Editing a minibinder against a Bacteroidota response regulator receiver domain-containing protein

The starting design is a 76-residue helical minibinder: QTLKEDNLERLQELLEPVEIFHRLGYVTQEELEGFKKVKQQVADGKLTDQAKIEEFIKAWVRKNRAIIREYRRENQ

Its target is a response regulator receiver domain-containing protein from Bacteroidota, or possibly one domain of it: MKLPLSTIPIGVLLAEDDQDDRFFFKKAIDALTFQIQFKAVEDGQELMEYLLGNSAMLPNVLFLDYNMPRKNGFECLLAIKLNPKLQALPVIIYSTYVHEEIAELLYENGAHLYIRKTEFAELKNLLNTILTQIAENKFVRPPREKFIFSFLKA

Modelled complex:
């Protein structure tokens, strides 16, 4: 029996407190040709409530803003990776700033990628790359030296 | 962006795990206040020695990494 190429949408979760950044990210998602089930949550508490309430049907990837108020991205990452029901979720830290010292802590804590927030065309290309890898079942955690994602070409 | 501004961003982002681990009992109040004091000295232009700032940051990264390992061990 031959199954359709994709019968289940790729689940993408965004945790982002800034309304404009959520809208911008959704525009990039909507510009892609994948079948995507997109969900955005506005803070770390909402994120954890969503994940714990849906632990049997996790998204394929979480984009997590480091700088959320109340329960920030670091605290959320710590909680996710300690929970046996959640720890398999790939977590991408998507942040205004990227610093090596924070990268050390994020990588130690099990984050999958650390990415600087970027302009629309680069965000579309980033999402296309990641979702292609997910659809092909090739989205694996890189070694530390490739943990910080680079958009720039020489 | 000036070197001072860059250092303050780095210190502000590092303060988040420091405050979390203070709340969880792994960083003392004295250590937290010491961190905040160094950050304020950088903000006020009273600490400008980049080598000292880098060593301070590196020391806290090592401390936080050790705490992450201990916290995960104790809560697994």
């Amino acid at each position: 029996m031959k199954l359709p190429l994709s019968t289940i949408p790729i689940g993408v979760l965004l945790a982002e407190d800034d309304q404009d950044d959520r809208f911008f990210f959704k525009k990039a998602i909507d510009a892609l040709t994948f079948q995507i089930q997109f969900k955005a949550v506005e803070d770390g508490q909402e994120l954890m409530e969503y994940l714990l309430g849906n632990s049997a049907m996790l998204p394929n990837v979480l984009f997590l803003d480091y700088n959320m108020p109340r329960k920030n991205g670091f605290e959320c990452l710590l909680a996710i990776k300690l929970n046996p029901k959640l720890q398999a979720l790939p977590v991408i830290i998507y942040s205004t700033y990227v610093h090596e010292e924070i990268a050390e802590l994020l990588y130690e804590n099990g984050a999958h990628l650390y990415i600087r927030k970027t302009e629309f065309a680069e965000l579309k290309n980033l999402l296309n790359t990641i979702l292609t890898q997910i659809a092909e079942n090739k989205f694996v955690r890189p070694p530390r030296e490739k943990f910080i994602f680079s958009f720039l070409k020489a | 962006q000036t070197l001072k501004e860059d250092n303050l961003e780095r210190l502000q982002e590092l303060l988040e795990p420091v405050e979390i681990f203070h709340r969880l009992g792994y960083v003392t109040q004295e250590e937290l206040e010491g961190f905040k004091k160094v950050k304020q000295q950088v903000a006020d232009g009273k600490l400008t020695d980049q080598a000292k700032i880098e060593e301070f940051i590196k020391a806290w990264v090592r401390k936080n990494r050790a705490i992450i390992r201990e916290y995960r061990r104790e809560n697994q």

The binder lays its first and third helices against the target. Binder residues P17, I20, F21, I68 and Y71 meet a nonpolar surface formed by target F74, L78, L82 and L105. Binder R10, R23, R65 and R69 form salt bridges with target glutamates, while binder E9 and E13 reach the target loop carrying Y97 and H99.

All structures and outcomes here are computed, with prediction rather than an assay deciding each verdict. Every edit is to the binder, and each mutant is made from and compared with the best design so far, called the parent sequence.

Can you tell whether R23K improves or worsens binding to the target? Neither; it is predicted to be neutral. Lysine keeps the salt bridge that arginine makes from the first helix to target E75, suggesting that either positive side chain serves here. The edit is not carried forward.

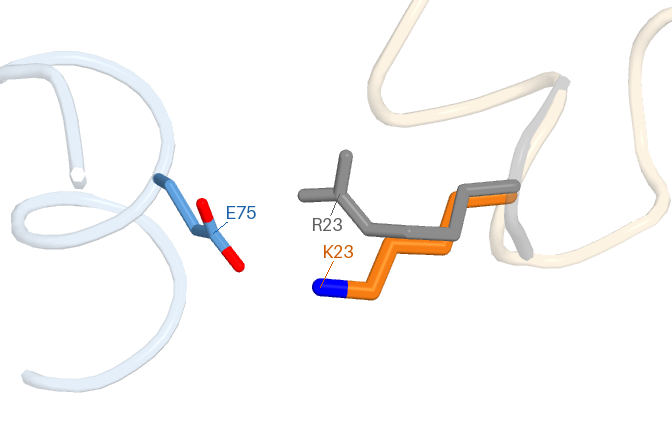
R23K beside target E75, with the old side chain gray, the new one orange and target residues blue, as in all the close-ups. The close-ups each come from a single predicted structure, whose polar contacts are dashed; the text counts only contacts that most of the models share.

How would you characterise the impact of I57M on the bound state? The bound state is predicted to be stabilised. Both side chains rest against target E101 from the third helix. Elsewhere, binder E9 gains a hydrogen bond to target H99, binder R10 loses its packing against target E101, and binder E54 comes near that same glutamate despite sharing its charge. Flexible, unbranched methionine may fit more easily, but these mixed changes do not clearly explain the gain. This mutant becomes the parent sequence.

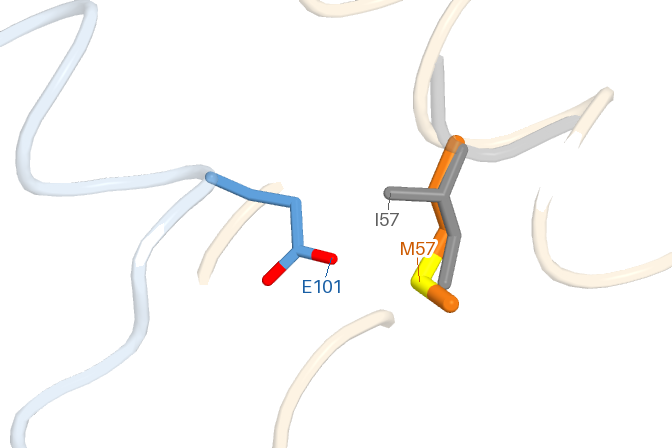
I57M beside target E101.

After V61A/Q76M, how well does this binder bind? Far less well than before, by prediction. In the third helix, valine touches target E101 and E104, whereas the shorter alanine reaches only E101. At the binder's tail, methionine lies against target L82 just as glutamine does. Binder R65 gains contact with target E104, but binder E9 loses target H99 and binder E13 stops packing against target Y97. A gap at position 61 is a plausible cause, although the two edits cannot be separated. Neither is kept.

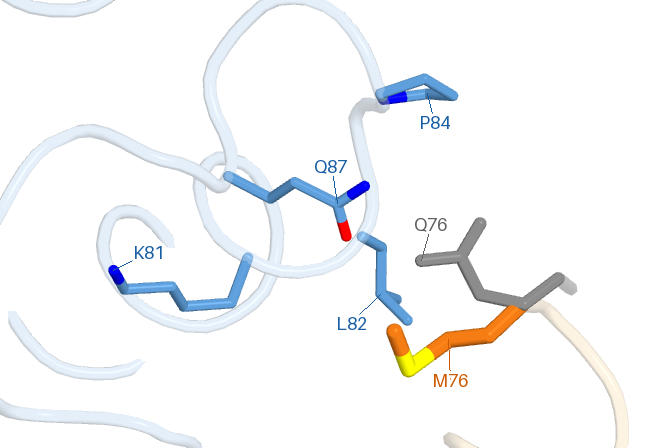
Q76M with target K81, L82, P84 and Q87.

Does R69E improve or worsen binding? It worsens predicted binding. Arginine in the third helix lies along target E108 and forms a salt bridge with it. Glutamate gives up both interactions and puts one negative charge beside another, which probably accounts for the decline. The parent sequence keeps R69.

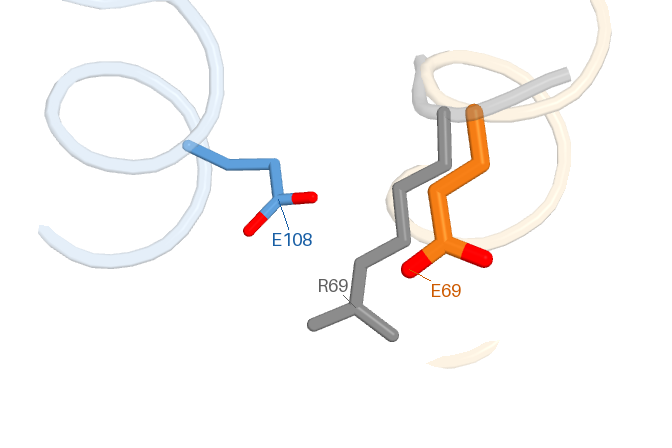
R69E beside target E108.

What impact does E9I have on the bound state? Its computed stability is essentially unaltered. Glutamate in the first helix touches and hydrogen bonds to target Y97 and H99, while isoleucine only packs against Y97. Those hydrogen bonds seem to bring little net benefit, perhaps because water can satisfy the same groups. The edit is not adopted.

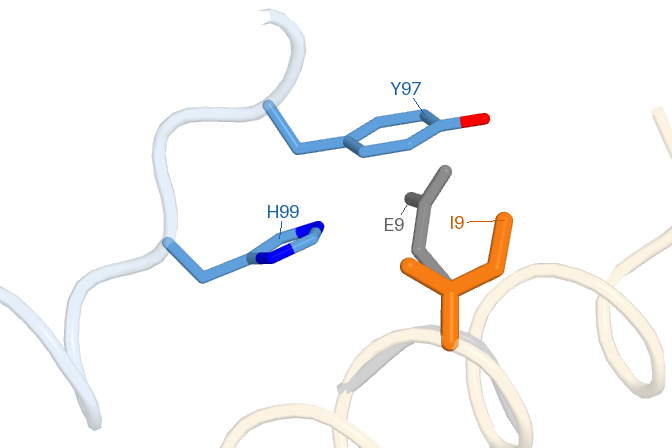
E9I with target Y97 and H99.

How well does the binder bind after E9L/F21L? It is expected to bind much less well. Leucine at position 9 still touches target Y97 and H99, without the hydrogen bonds. Further along the first helix, F21 sits against target F74 and L78, but its leucine replacement finds no lasting contact. A new salt bridge from binder R65 to target E104 does not compensate. Since position 9 tolerates isoleucine, loss of the aromatic ring is the likelier cause, though this mutant does not isolate it. Both edits are dropped.

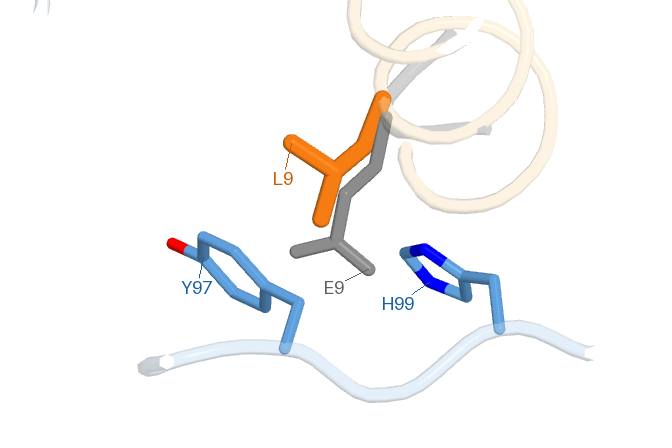
E9L with target Y97 and H99.

Would you say D6G improves or worsens binding? Neither; it looks neutral in the prediction. The aspartate, early in the first helix, only grazes target H99, and glycine makes no consistent contact, so there is apparently little to lose. The parent sequence is unchanged.

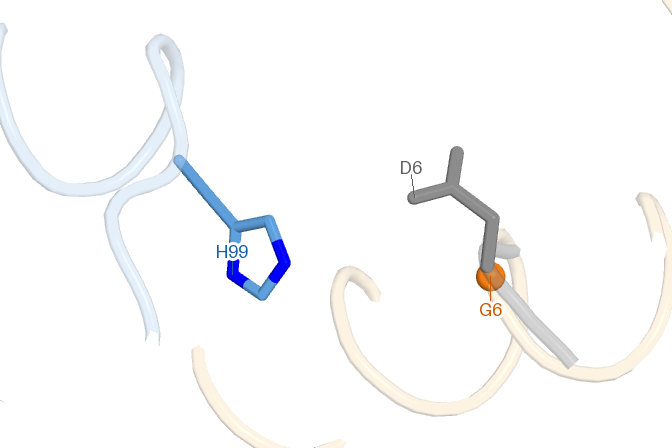
D6G near target H99.

How would you describe the effect of R10Y on the bound state? It is predicted to be strongly destabilised. Arginine in the first helix leans on target H99 and pairs with target E101. With tyrosine, the binder cannot be placed reliably, so its new contacts are unknown. Losing a positive charge beside the glutamate is a reasonable explanation. R10 stays.

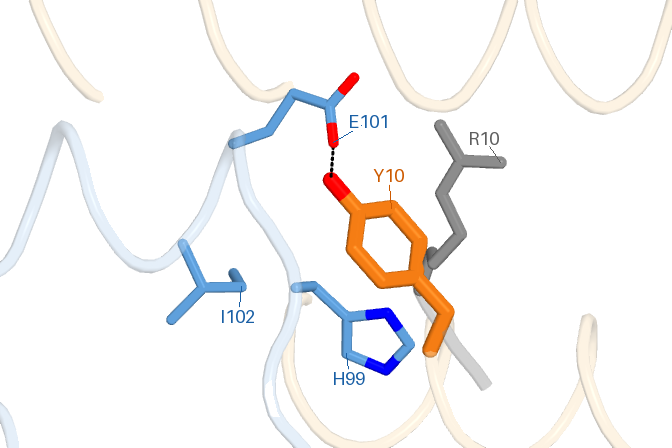
R10Y with target H99, E101 and I102.

After F21R, how well does this binder bind? Far less well, according to the prediction. Phenylalanine meets target F74 and L78, while the mutant has no dependable modelled arrangement. Burying a charge against those nonpolar side chains would be costly, and the result agrees with the earlier suspicion that the ring matters. The edit is discarded.

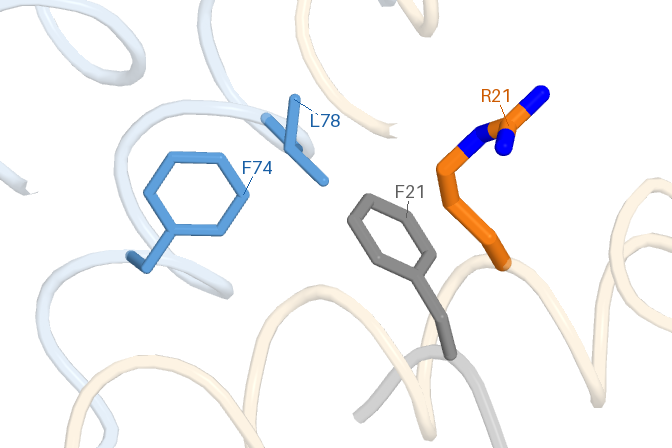
R21 replacing F21 in the F21R mutant, with target F74 and L78.

Can you tell whether P17Y improves or worsens binding? It greatly worsens predicted binding. The compact proline in the first helix fits against target F74 and L105. The mutant's position on the target is too uncertain to read contacts from, but tyrosine may simply be too bulky for that space. The parent sequence stands.

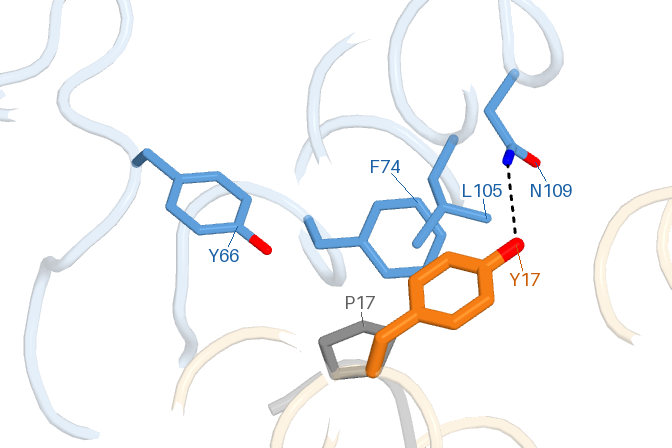
P17Y with target Y66, F74, L105 and N109.

What does R10F do to the bound state? The modelled bound state is strongly destabilised, and again no trustworthy placement emerges. Phenylalanine might in principle lie against target H99 as arginine does, but it cannot form the salt bridge to target E101. That both rings fare badly points to the missing charge or their rigid shape, rather than to tyrosine's hydroxyl. R10 is retained.

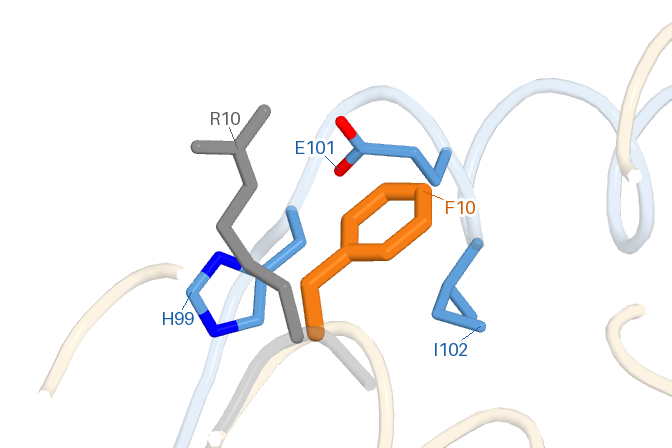
R10F laid onto the parent sequence's pose, with target H99, E101 and I102.

With Y71W in place, how well does the binder bind? It is predicted to bind less well than before. Tryptophan, like tyrosine, reaches from the third helix to target L78 and L82, but neighbouring binder R72 loses its contact with L82. The larger ring may crowd its neighbour without adding useful packing. The edit is not kept.

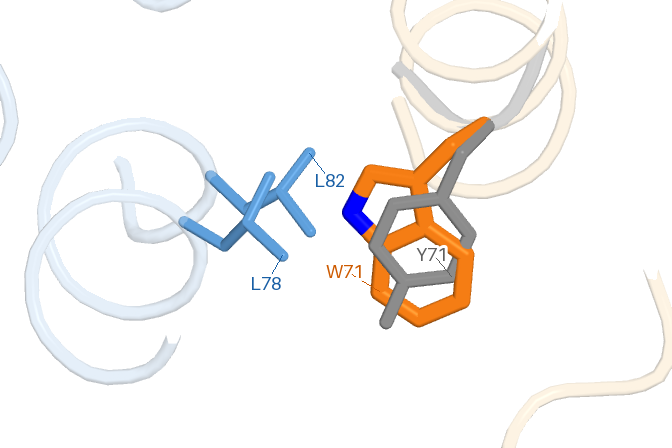
Y71W with target L78 and L82.

Does P17V/R65K improve or worsen binding? It improves predicted binding. Valine keeps proline's contacts with target F74 and L105. Lysine, in the third helix, still touches target E108 but forms its salt bridge with target E104 instead. Binder E9 meanwhile loses its hydrogen bonds and its contact with target H99. Valine is small and nonpolar and restores the backbone hydrogen bond donor that proline lacks, so it may steady the first helix; the new charge pairing may also help. Neither edit can be credited alone, and both join I57M in the parent sequence.

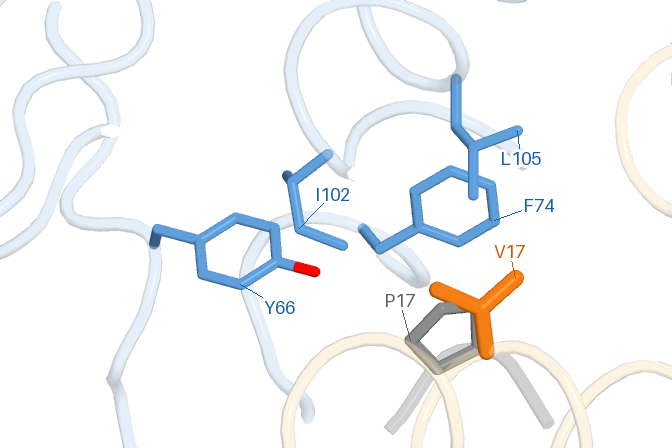
P17V with target Y66, F74, I102 and L105.

How would you characterise the impact of R72K on the bound state? Its predicted stability is about the same. Late in the third helix, arginine touches target L82 and hydrogen bonds to the backbone of target E108 and N109. Lysine keeps the L82 contact and the bond to N109, and also packs against N109, while binder E9 regains target H99. Either side chain appears able to serve the backbone oxygens at the end of this target helix. R72 remains.

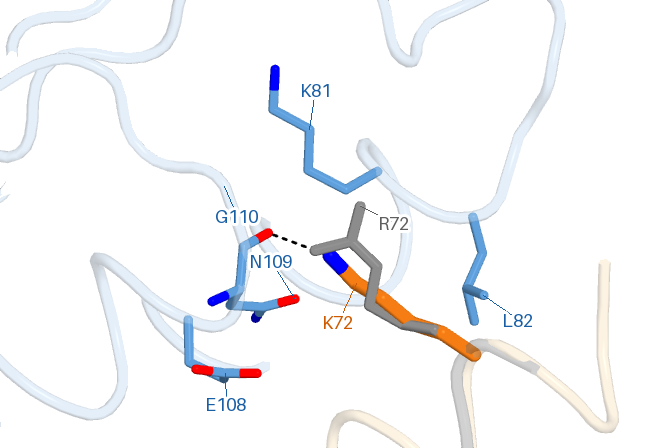
R72K with target K81, L82, E108, N109 and G110.

After V61M, how well does this binder bind? Less well than before, as computed. Methionine touches target E101 and E104 just as valine does, and binder K65 gains contact with target L105, so the contacts do not explain the decline. Together with the earlier alanine-containing mutant, this hints that valine's size suits the site. The parent sequence keeps V61.

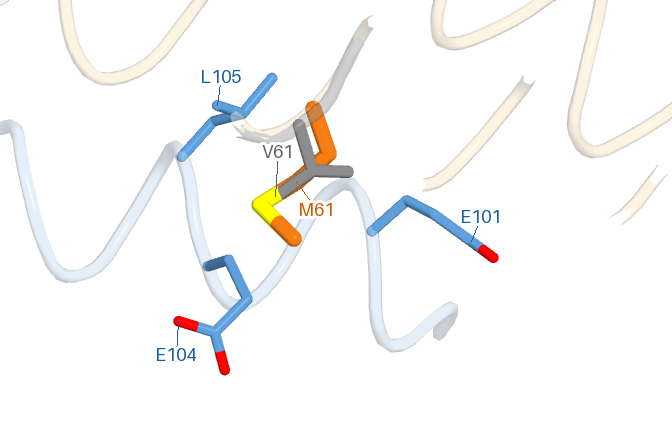
V61M with target E101, E104 and L105.

Is binding improved or worsened by D6E/R10Y? It is predicted to be much worse. Position 6 loses its glancing contact with target H99. Tyrosine lies against target H99 and E101, but arginine's salt bridge is gone. Binder E13 gains contact with target Y66 and binder E54 no longer sits close to target E101, yet neither change rescues the mutant. R10Y is the likely cause, given its effect alone in an earlier parent sequence, which suggests that packing cannot replace the charge pair. Neither edit is carried forward.

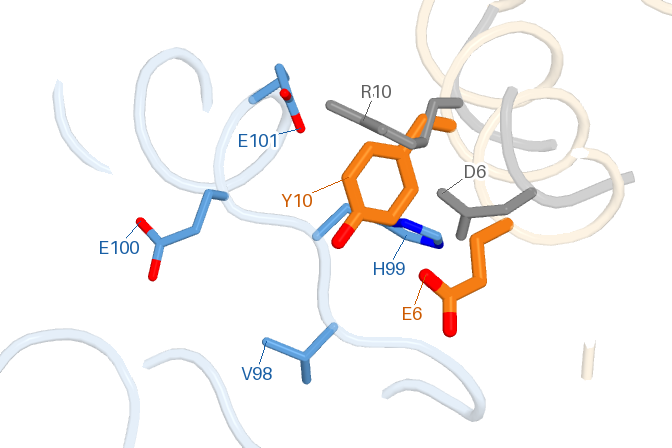
D6E/R10Y with target V98, H99, E100 and E101.

How does E13V affect the bound state? Its modelled stability hardly changes. Glutamate in the first helix hydrogen bonds to target H99 and touches target I102, while valine packs against both. Binder E9 picks up contact and a hydrogen bond with H99 as binder R10 stops leaning on it. The contacts around this target histidine seem able to substitute for one another. The edit is not adopted.

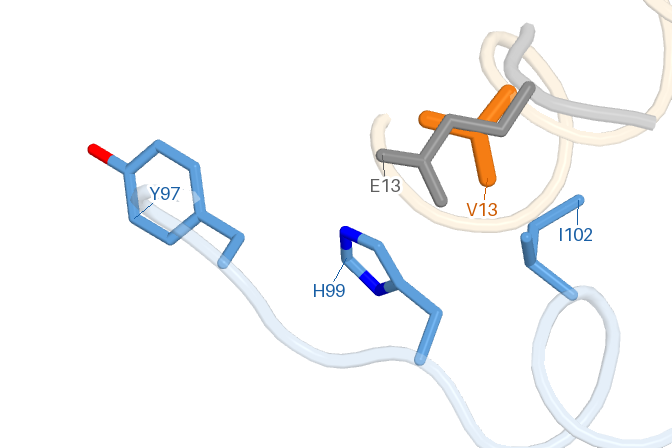
E13V with target Y97, H99 and I102.

How well does the binder bind after E9V? It is expected to bind about as well as before. In this parent sequence the glutamate only rests against target Y97; valine does that and also reaches target H99. As with isoleucine, a nonpolar side chain here brings no evident advantage, and E9 stays.

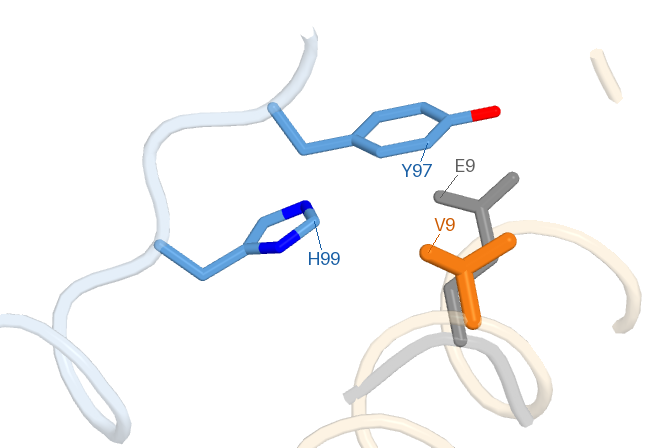
E9V with target Y97 and H99.

Can you tell whether V17T/L24A improves or worsens binding? It worsens predicted binding. Threonine keeps valine's contacts with target F74 and L105, and neither side chain at position 24, also in the first helix, consistently touches the target. Threonine's hydroxyl may be poorly suited to nonpolar neighbours, or losing leucine may loosen the binder's own fold. The contacts cannot distinguish these explanations, and both edits are dropped.

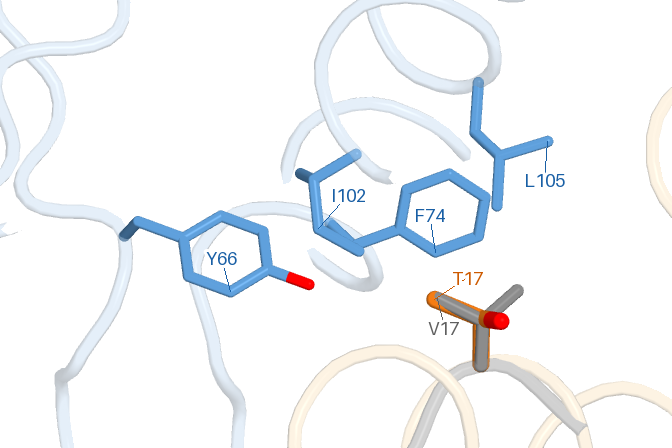
V17T with target Y66, F74, I102 and L105.

The best design overall carries P17V/I57M/R65K. It is predicted to bind far better than the starting design, and its interface is modelled with confidence.

Its sequence is: QTLKEDNLERLQELLEVVEIFHRLGYVTQEELEGFKKVKQQVADGKLTDQAKIEEFMKAWVRKNKAIIREYRRENQ

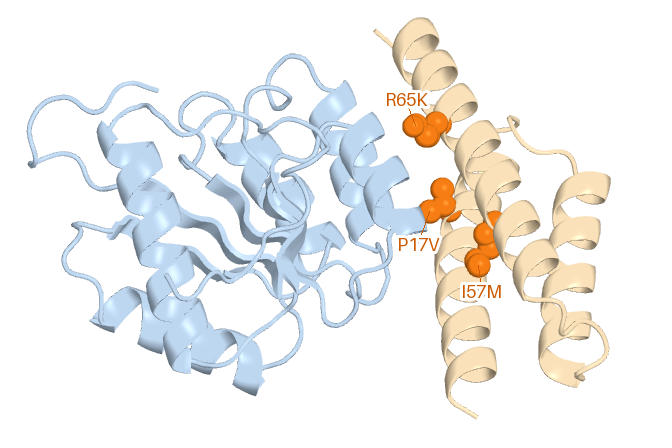
The whole final complex, with the target pale blue, the binder pale orange and the side chains changed by P17V/I57M/R65K as orange spheres.

Against this target, the predictions favour closely fitted nonpolar side chains over target F74, L78, L82 and L105. On the binder, that means a small nonpolar residue at 17, phenylalanine at 21 and tyrosine rather than tryptophan at 71. Binder I20 and I68 also cover this surface, but are untested. Beside target E101, methionine is preferred to isoleucine at binder position 57, while valine fares best of the residues tried at 61.

The predictions also favour positive charges facing the target's glutamates: binder R10 with E101, binder R69 with E108, and binder K65 with E104, though K65 is tested only alongside V17. Arginine and lysine serve about equally at binder positions 23 and 72, and positions 6, 9 and 13 tolerate the single edits tried. The changes to avoid in the binder are an aromatic ring at 10, a bulky residue at 17, arginine at 21 and a negative charge at 69. Leucine at 21, threonine at 17 and alanine at 61 also look unfavourable, with less certainty because each comes with a second edit.